A methionine, set in a helix beside a short strand and several acidic side chains, marked the site studied here on the bacterial type II toxin-antitoxin system HicB family antitoxin. The binder was a 126-residue nanobody, numbered sequentially along its chain, as was the target. All structures and effects on binding described here were computed by a prediction model, and none was measured in a laboratory.

Target sequence: MNTKYEIVVYWSEGDGCFLAEVPELPKLITDGATRVEALRNAETMIEAYLQTANEAGWSVPEPCGRLAFA

Starting nanobody sequence: DVQLVESGGGLVQAGGSLRLSCAASGFTFRRSNMYWGRQAPGKGREWVSGISGYDGSTAYASSVKGRFTISRDNAKNTLYLQMNNLKPEDTALYYCVKALGRYLSDERFLFEAGYWGQGTQVTVSS

Folding the sequences together gives this model.
């Protein structure tokens, strides 16, 4: 499965932790005490999302590379 | 390293009550979303309930809503599930789950991707 989605890691003042967002996939935001922890959790969630989508027969978006942000 | 140790399971008559506990260590418990999951014999894993580490909000599967109450004690790093009015269909191995996702949800990929304990058996006789 193609897992080459963009992951955006940043500090959240409101949550007091790092967040890792996968903008191309729905509801895929994870957190961590460190950037690396948040990123690892996001990678695990991408794989879990794609496995579930494959088993359920959902279509998933193709990774688009770097996304533009406002 | 994440450790989750469930306890409080047992044999109970239908209509009875049990309180499950989960001792958590190896992560920042107070900031983690937590779930209870269960697996009945011959069935897949089922999400039961969740509690947010960020705002304390709770969610329940429709099959247990009104009967089960999830709670947490951040000072003791402990997750609880109060189970009232138990039914034979509640018979299952109950698991404590540390979520990976930021949002509380019953989506399978959100709860199954988390860290799961070894479980505590709940058996409800008719």
């Amino acid at each position: 499965m193609n897992t080459k989605y963009e992951i955006v890691v940043y500090w959240s003042e409101g949550d007091g932790c790092f967040l890792a967002e996968v903008p191309e996939l729905p509801k895929l935001i994870t957190d961590g005490a460190t950037r690396v922890e948040a990123l690892r959790n996001a990678e695990t969630m991408i794989e879990a999302y794609l496995q579930t989508a494959n088993e359920a027969g959902w279509s998933v978006p193709e990774p688009c590379g770097r996304l533009a942000f406002a | 390293d994440v450790q989750l140790v469930e306890s409080g399971g047992g044999l109970v008559q239908a209509g009875g009550s049990l309180r499950l506990s989960c001792a958590a260590s190896g992560f920042t418990f107070r900031r983690s979303n937590m779930y209870w999951g269960r697996q009945a014999p011959g069935k897949g894993r089922e999400w039961v309930s969740g509690i947010s580490g960020y705002d304390g909000s709770t969610a329940y599967a429709s099959s247990v809503k009104g009967r089960f109450t999830i709670s947490r004690d951040n000072a003791k790093n402990t997750l609880y599930l109060q189970m009232n009015n138990l039914k034979p269909e509640d018979t299952a191995l109950y698991y404590c789950v540390k979520a990976l996702g930021r949002y509380l949800s019953d989506e399978r990929f959100l709860f199954e991707a988390g860290y799961w304990g070894q479980g505590t058996q709940v058996t409800v006789s008719s």

In the starting model, the nanobody's CDR3 residues L100, F109 and L110 lay against that methionine, M45. Its R102 paired backbone to backbone with the target's strand at I29 and formed a salt bridge with the target's D15, which R31 in CDR1 and Y54 in CDR2 also touched. Each trial altered the best design so far, termed the parent sequence.

The first trial combined L100->P and R102->V in CDR3, and predicted affinity decreased. L100 had rested on the target's helix at N41, T44 and M45, while R102 had linked its D15 and I29. The variant could not be placed reliably. Proline restricts the backbone and valine carries no charge, so either change might have been responsible.

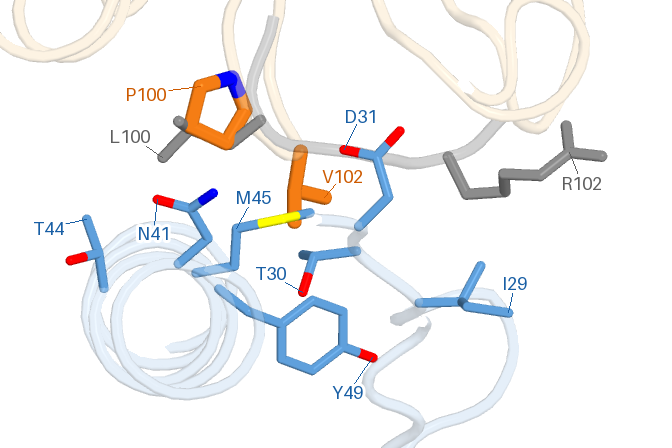
L100->P and R102->V are shown near target residues I29, D31, N41, T44 and M45, with old side chains gray, new ones orange and the target's residues blue. Only one of the repeated predictions is pictured each time, with dashes for its possible hydrogen bonds; the text goes by what most predictions agree on, which may be fewer bonds.

Together, T28->P in CDR1, Y54->S in CDR2 and G101->N in CDR3 gave a better predicted binder. P28 gained contact with the target's C17, whereas S54 gave up the tyrosine's contacts with D15 and D31. Where glycine had only grazed the target, N101 hydrogen-bonded to the backbone of K27 and lay against M45. The pose shifted: the nanobody's R31 and K98 formed salt bridges with D15 and D31, respectively, and its E107 lost one with K27. No change could be credited alone, and all three entered the parent sequence.

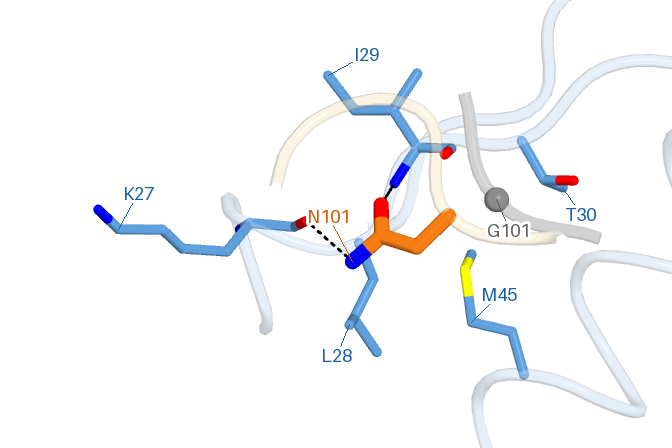
G101->N is shown with target residues K27, L28, I29, T30 and M45.

Pairing R102->G with L104->Y in CDR3 was predicted to be strongly deleterious. R102 had by then bridged both D15 and D31 of the target, and L104 had touched its K27. No dependable arrangement of the complex emerged. Glycine plausibly removed a charged anchor and loosened the loop, although the tyrosine may have contributed.

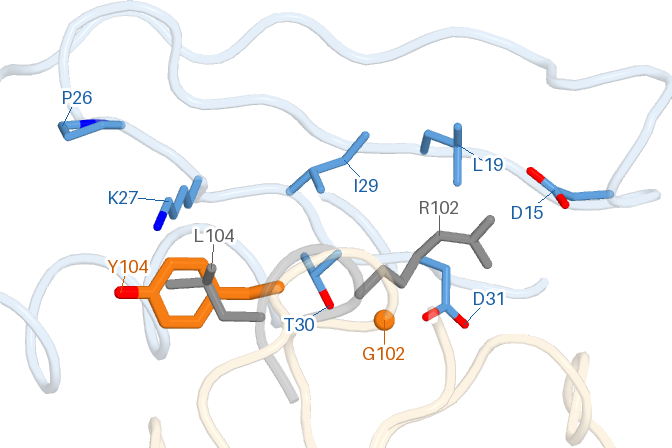
R102->G and L104->Y are shown with target residues D15, K27, I29 and D31.

Predicted affinity fell sharply with R31->Y in CDR1 and F109->V and Y115->G in CDR3. The original side chains had supplied, in turn, a salt bridge to the target's D15, nonpolar contact with A48, Y49 and T52, and hydrogen bonds to E37 and N41. With so much altered and the resulting pose uncertain, the loss could not be traced to one position.

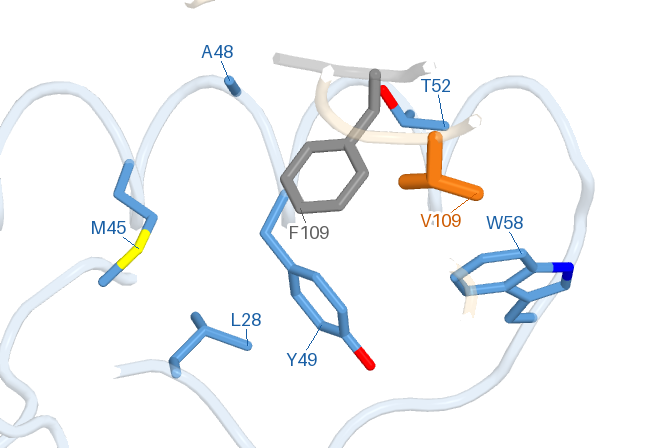
F109->V is shown with target residues M45, A48, Y49 and T52.

The CDR3 changes L104->F and F109->P were jointly predicted to be beneficial. Neither new residue held a steady contact, so their predecessors' contacts with the target's K27 and helix disappeared. Elsewhere, the nanobody's R31 bonded to the backbone of G14, N101 reached L28 and L110 reached Y49, while L100 and R102 lost contact with T30. The contacts did not clearly explain the gain, though proline may have favored a suitable loop shape. Both changes were retained.

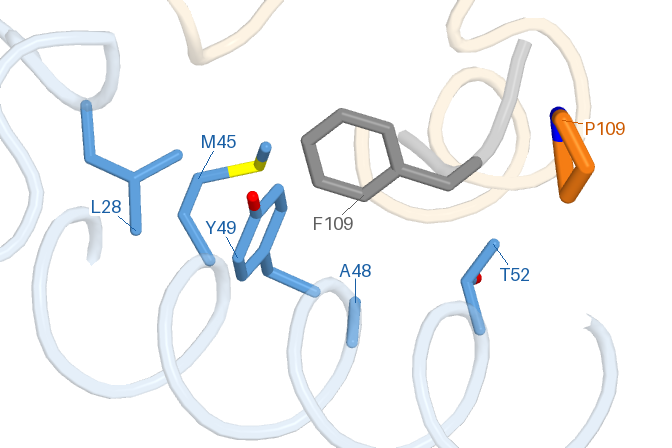
F109->P is shown with target residues L28, M45, A48, Y49 and T52.

A variant carrying R31->L in CDR1 and Y103->R in CDR3 was a much poorer predicted binder. R31 had engaged the target's G14 and D15, and Y103 had leaned on its K27. The model found no convincing placement for the variant. Leucine cannot form a salt bridge, and arginine would put a positive charge near a lysine, so both changes were plausible liabilities.

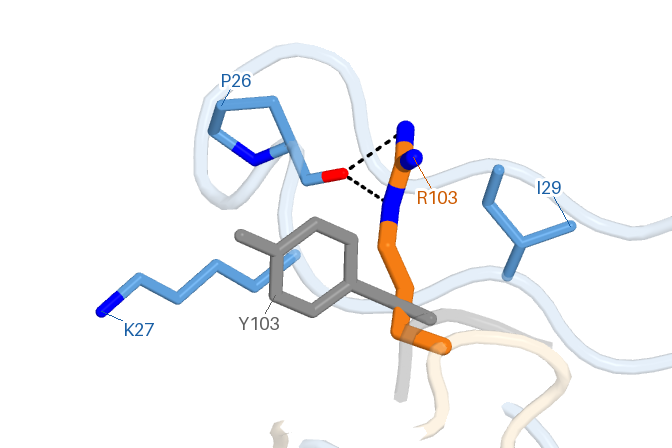
Y103->R is shown with target residues P26, K27 and I29.

R31->Y in CDR1 with Y115->F in CDR3 proved far inferior by the score. Y31 still touched the target's D15 but lacked the salt bridge and the hydrogen bond to G14. F115 touched N41 but, having no hydroxyl, bonded to neither it nor E37. The nanobody's P28 also left C17. Mere contact apparently could not replace polar bonds at one or both positions.

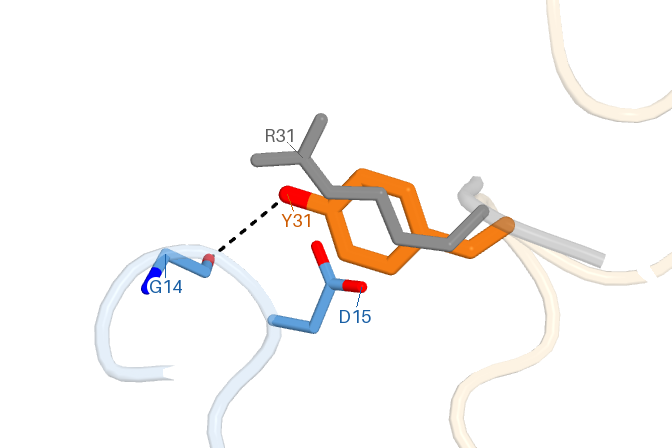
R31->Y is shown with target residues G14 and D15.

With the single CDR3 change L110->I, predicted affinity increased. Isoleucine preserved leucine's contacts with the target's M45, A48 and Y49 and added T52. Its branching nearer the backbone may have suited this largely nonpolar helical face, and I110 passed into the parent sequence.

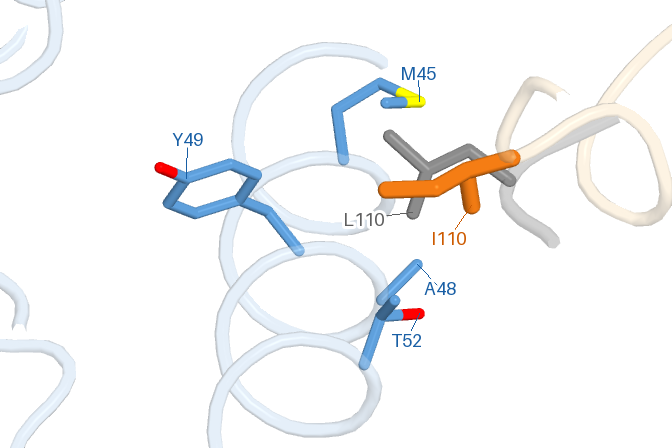
L110->I is shown with target residues M45, A48, Y49 and T52.

The next trial joined R31->H in CDR1 to L100->N and Y103->Q in CDR3, and was predicted to be highly deleterious. The parent residues had contacted the target's D15, its helix around M45, and its K27, respectively, but the variant's position was too uncertain to assign contacts. Histidine is mostly uncharged, and the two amides offer less nonpolar surface than the residues they replaced. Any of these differences could have mattered.

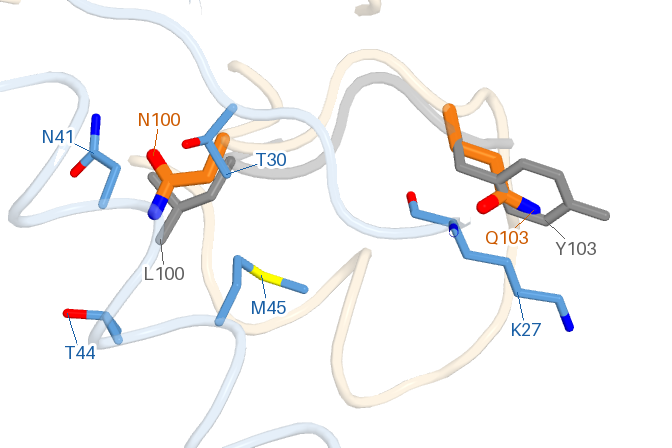
L100->N and Y103->Q are shown with target residues K27, N41, T44 and M45.

Predicted affinity decreased greatly when R31->K in CDR1 accompanied R102->F and Y103->L in CDR3. K31 kept the salt bridge to the target's D15 and bonded to G14, while L103 touched both K27 and I29. F102 kept the backbone pairing with I29 and spread over neighboring residues, but lost the salt bridges to D15 and D31. The nanobody's N101 also slipped off L28. Lost charge at position 102 was the likeliest cause, although it was not isolated.

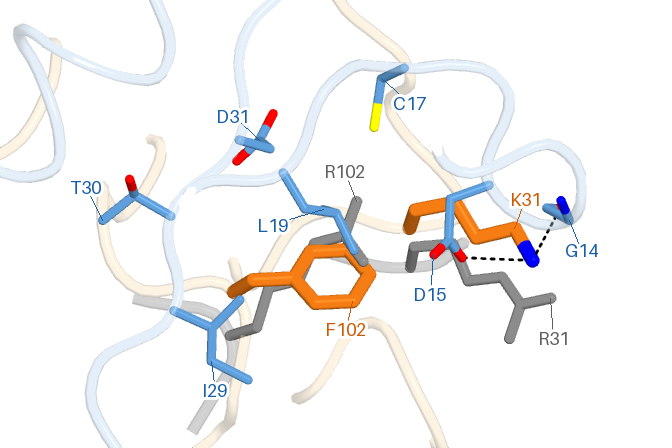
R102->F and R31->K are shown with target residues G14, D15, L19, I29 and D31.

R31->Q in CDR1, with N101->L and I110->Y in CDR3, yielded a poorer predicted binder. Y110 touched the same helical residues as isoleucine had. Q31 stayed against the target's D15 without a salt bridge, and L101 stayed against L28 and M45 without asparagine's hydrogen bonds to the backbone of K27 and I29. These polar losses offered the simplest explanation.

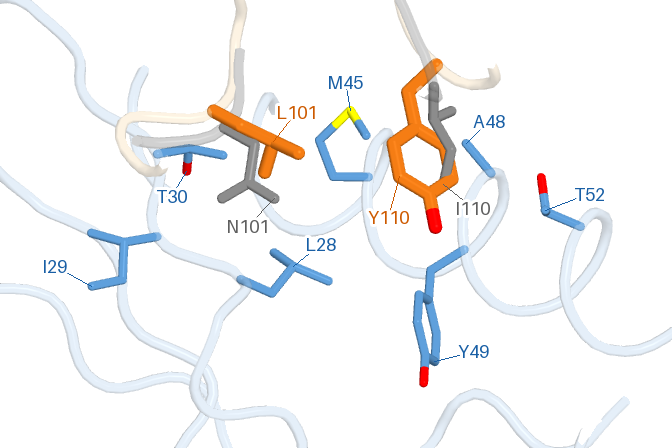
N101->L and I110->Y are shown with target residues L28, I29, M45, A48 and Y49.

P28->V, alone in CDR1, was predicted to be neutral. Valine met the target's C17 as proline had, and the nanobody's Y115 gained some packing against N41. Either small nonpolar side chain seemed adequate here, and the parent sequence kept proline.

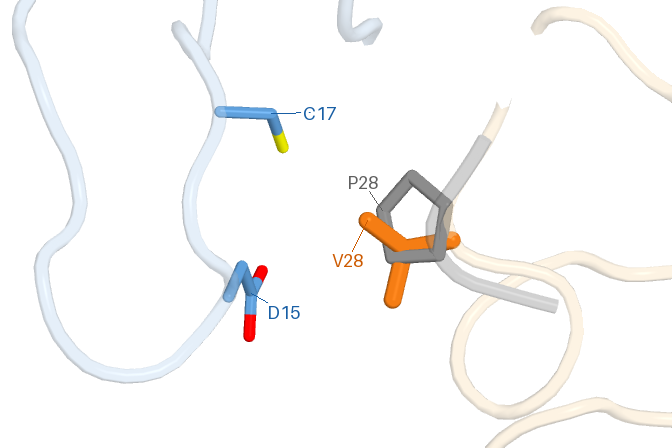
P28->V is shown with target residues D15 and C17.

On its own, N101->I in CDR3 was inferior by the score. Isoleucine maintained contact with the target's L28 and M45, but the hydrogen bonds to K27 and I29 vanished. As with leucine, this suggested that the target's backbone was better served by an amide partner than by a hydrocarbon.

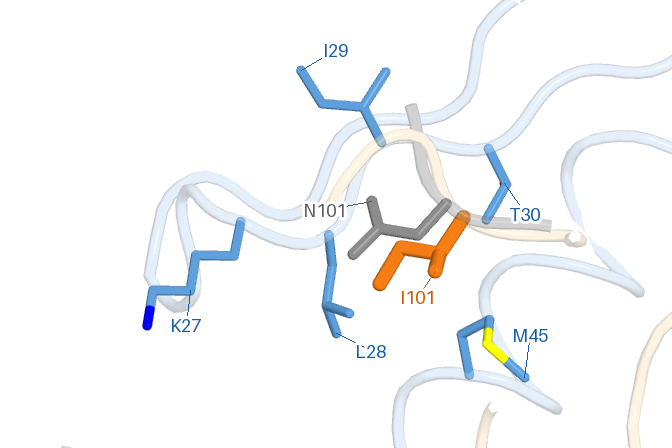
N101->I is shown with target residues K27, L28, I29 and M45.

Introducing I110->P and A113->L into CDR3 increased predicted affinity. Proline surrendered the contacts with the target's A48, Y49 and T52 and only brushed M45, whereas L113 settled against T44, which alanine had scarcely reached. The gain may have come from this new packing, from a stiffer loop or from both. The pair was carried forward.

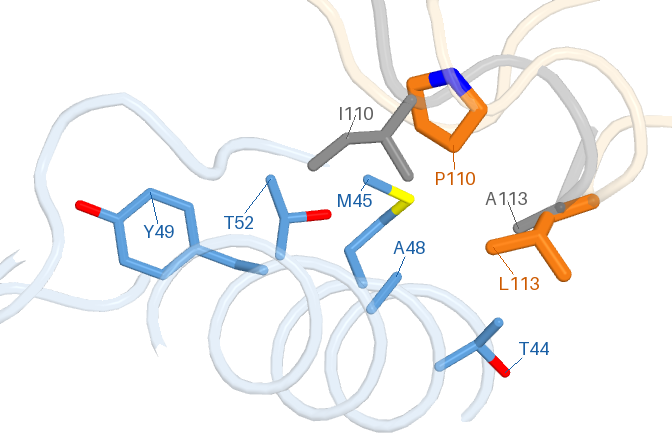
I110->P and A113->L are shown with target residues T44, M45, A48, Y49 and T52.

Y115->T in CDR3 was predicted to be deleterious. Tyrosine had hydrogen-bonded to the target's E37 and N41, while threonine made no lasting contact, and a new bond from the nanobody's R31 to G14 did not compensate. Threonine's hydroxyl probably sat too near its own backbone to span the gap.

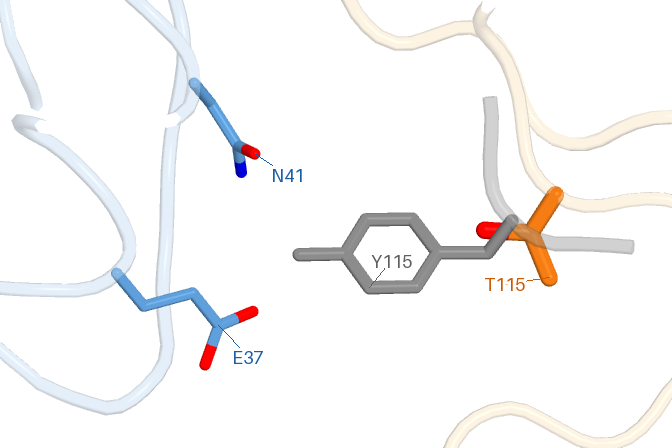
Y115->T is shown with target residues E37 and N41.

Y115->H, at the same position, gave a poorer predicted binder. Histidine is aromatic and can form hydrogen bonds, yet it held neither E37 nor N41 of the target. Taken with the threonine and phenylalanine variants, this implied a need for both tyrosine's length and its hydroxyl.

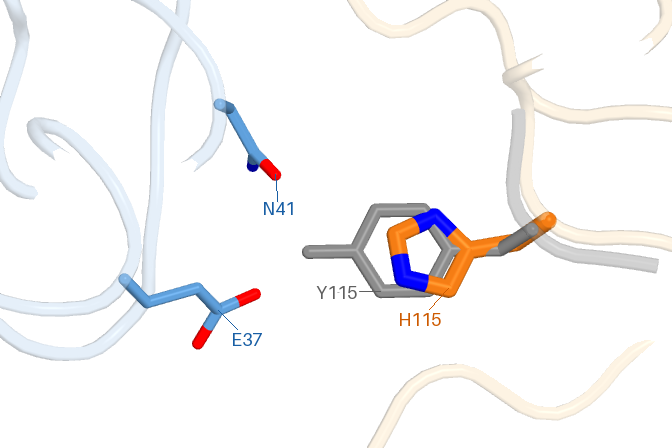
Y115->H is shown with target residues E37 and N41.

Combining R30->N in CDR1 with R102->I in CDR3 lowered predicted affinity substantially. N30 lost arginine's hydrogen bond to the backbone of the target's G14. I102 preserved the backbone pairing with I29 but neither salt bridge. The nanobody's P28 gained contact with D15 and D31, while N101 left L28. Removing two positive charges beside an acidic patch probably explained the decline, though their shares were unresolved.

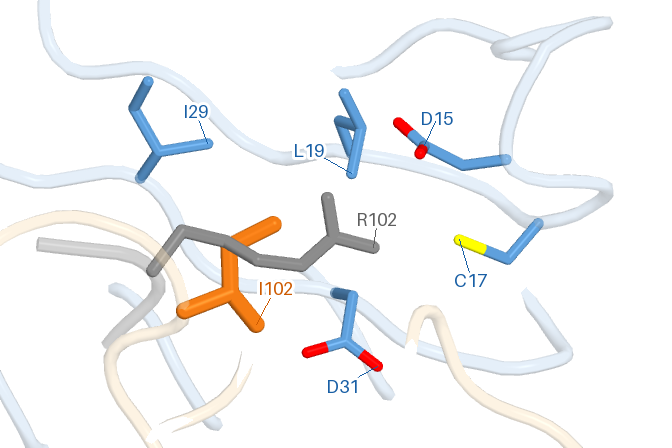
R102->I is shown with target residues D15, L19, I29 and D31.

The best design overall carried T28->P, Y54->S, G101->N, L104->F, F109->P, L110->P (by way of isoleucine) and A113->L. It was a far better predicted binder than the starting nanobody, and its interface was modelled with confidence.

Final nanobody sequence: DVQLVESGGGLVQAGGSLRLSCAASGFPFRRSNMYWGRQAPGKGREWVSGISGSDGSTAYASSVKGRFTISRDNAKNTLYLQMNNLKPEDTALYYCVKALNRYFSDERPPFELGYWGQGTQVTVSS

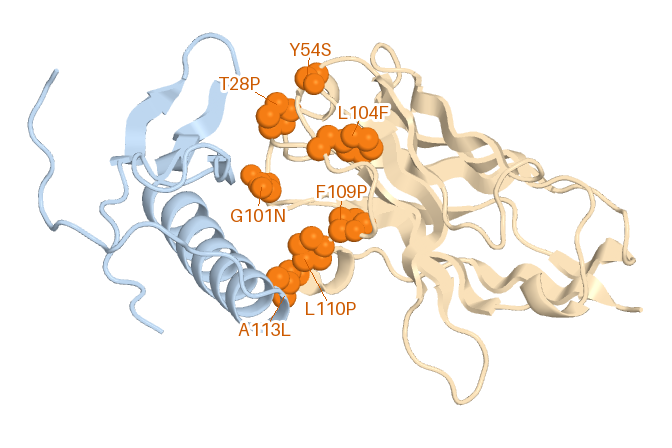
The whole final complex is shown with the target pale blue, the nanobody pale orange and the side chains that differ from the start as orange spheres.

For this target, the predictions favored positive charge facing D15 and D31, supplied by the nanobody's R31, K98 and R102, with R30 bonding to the nearby G14. Every variant that replaced R31 or R102 fared worse, although always in company with other changes. Along the target's strand, they favored backbone pairing at position 102 and an asparagine at 101 to bond with the backbone of K27 and I29. Against its helix, they favored leucines at 100 and 113 and a tyrosine at 115 long enough to reach E37 and N41. Y103 remained beside the target's K27, and either proline or valine at 28 served for C17, while extensive contact from positions 109 and 110 appeared dispensable. The changes to avoid, by these predictions, were those that removed charge near the aspartates, made position 101 nonpolar or took away the reach or hydroxyl of Y115.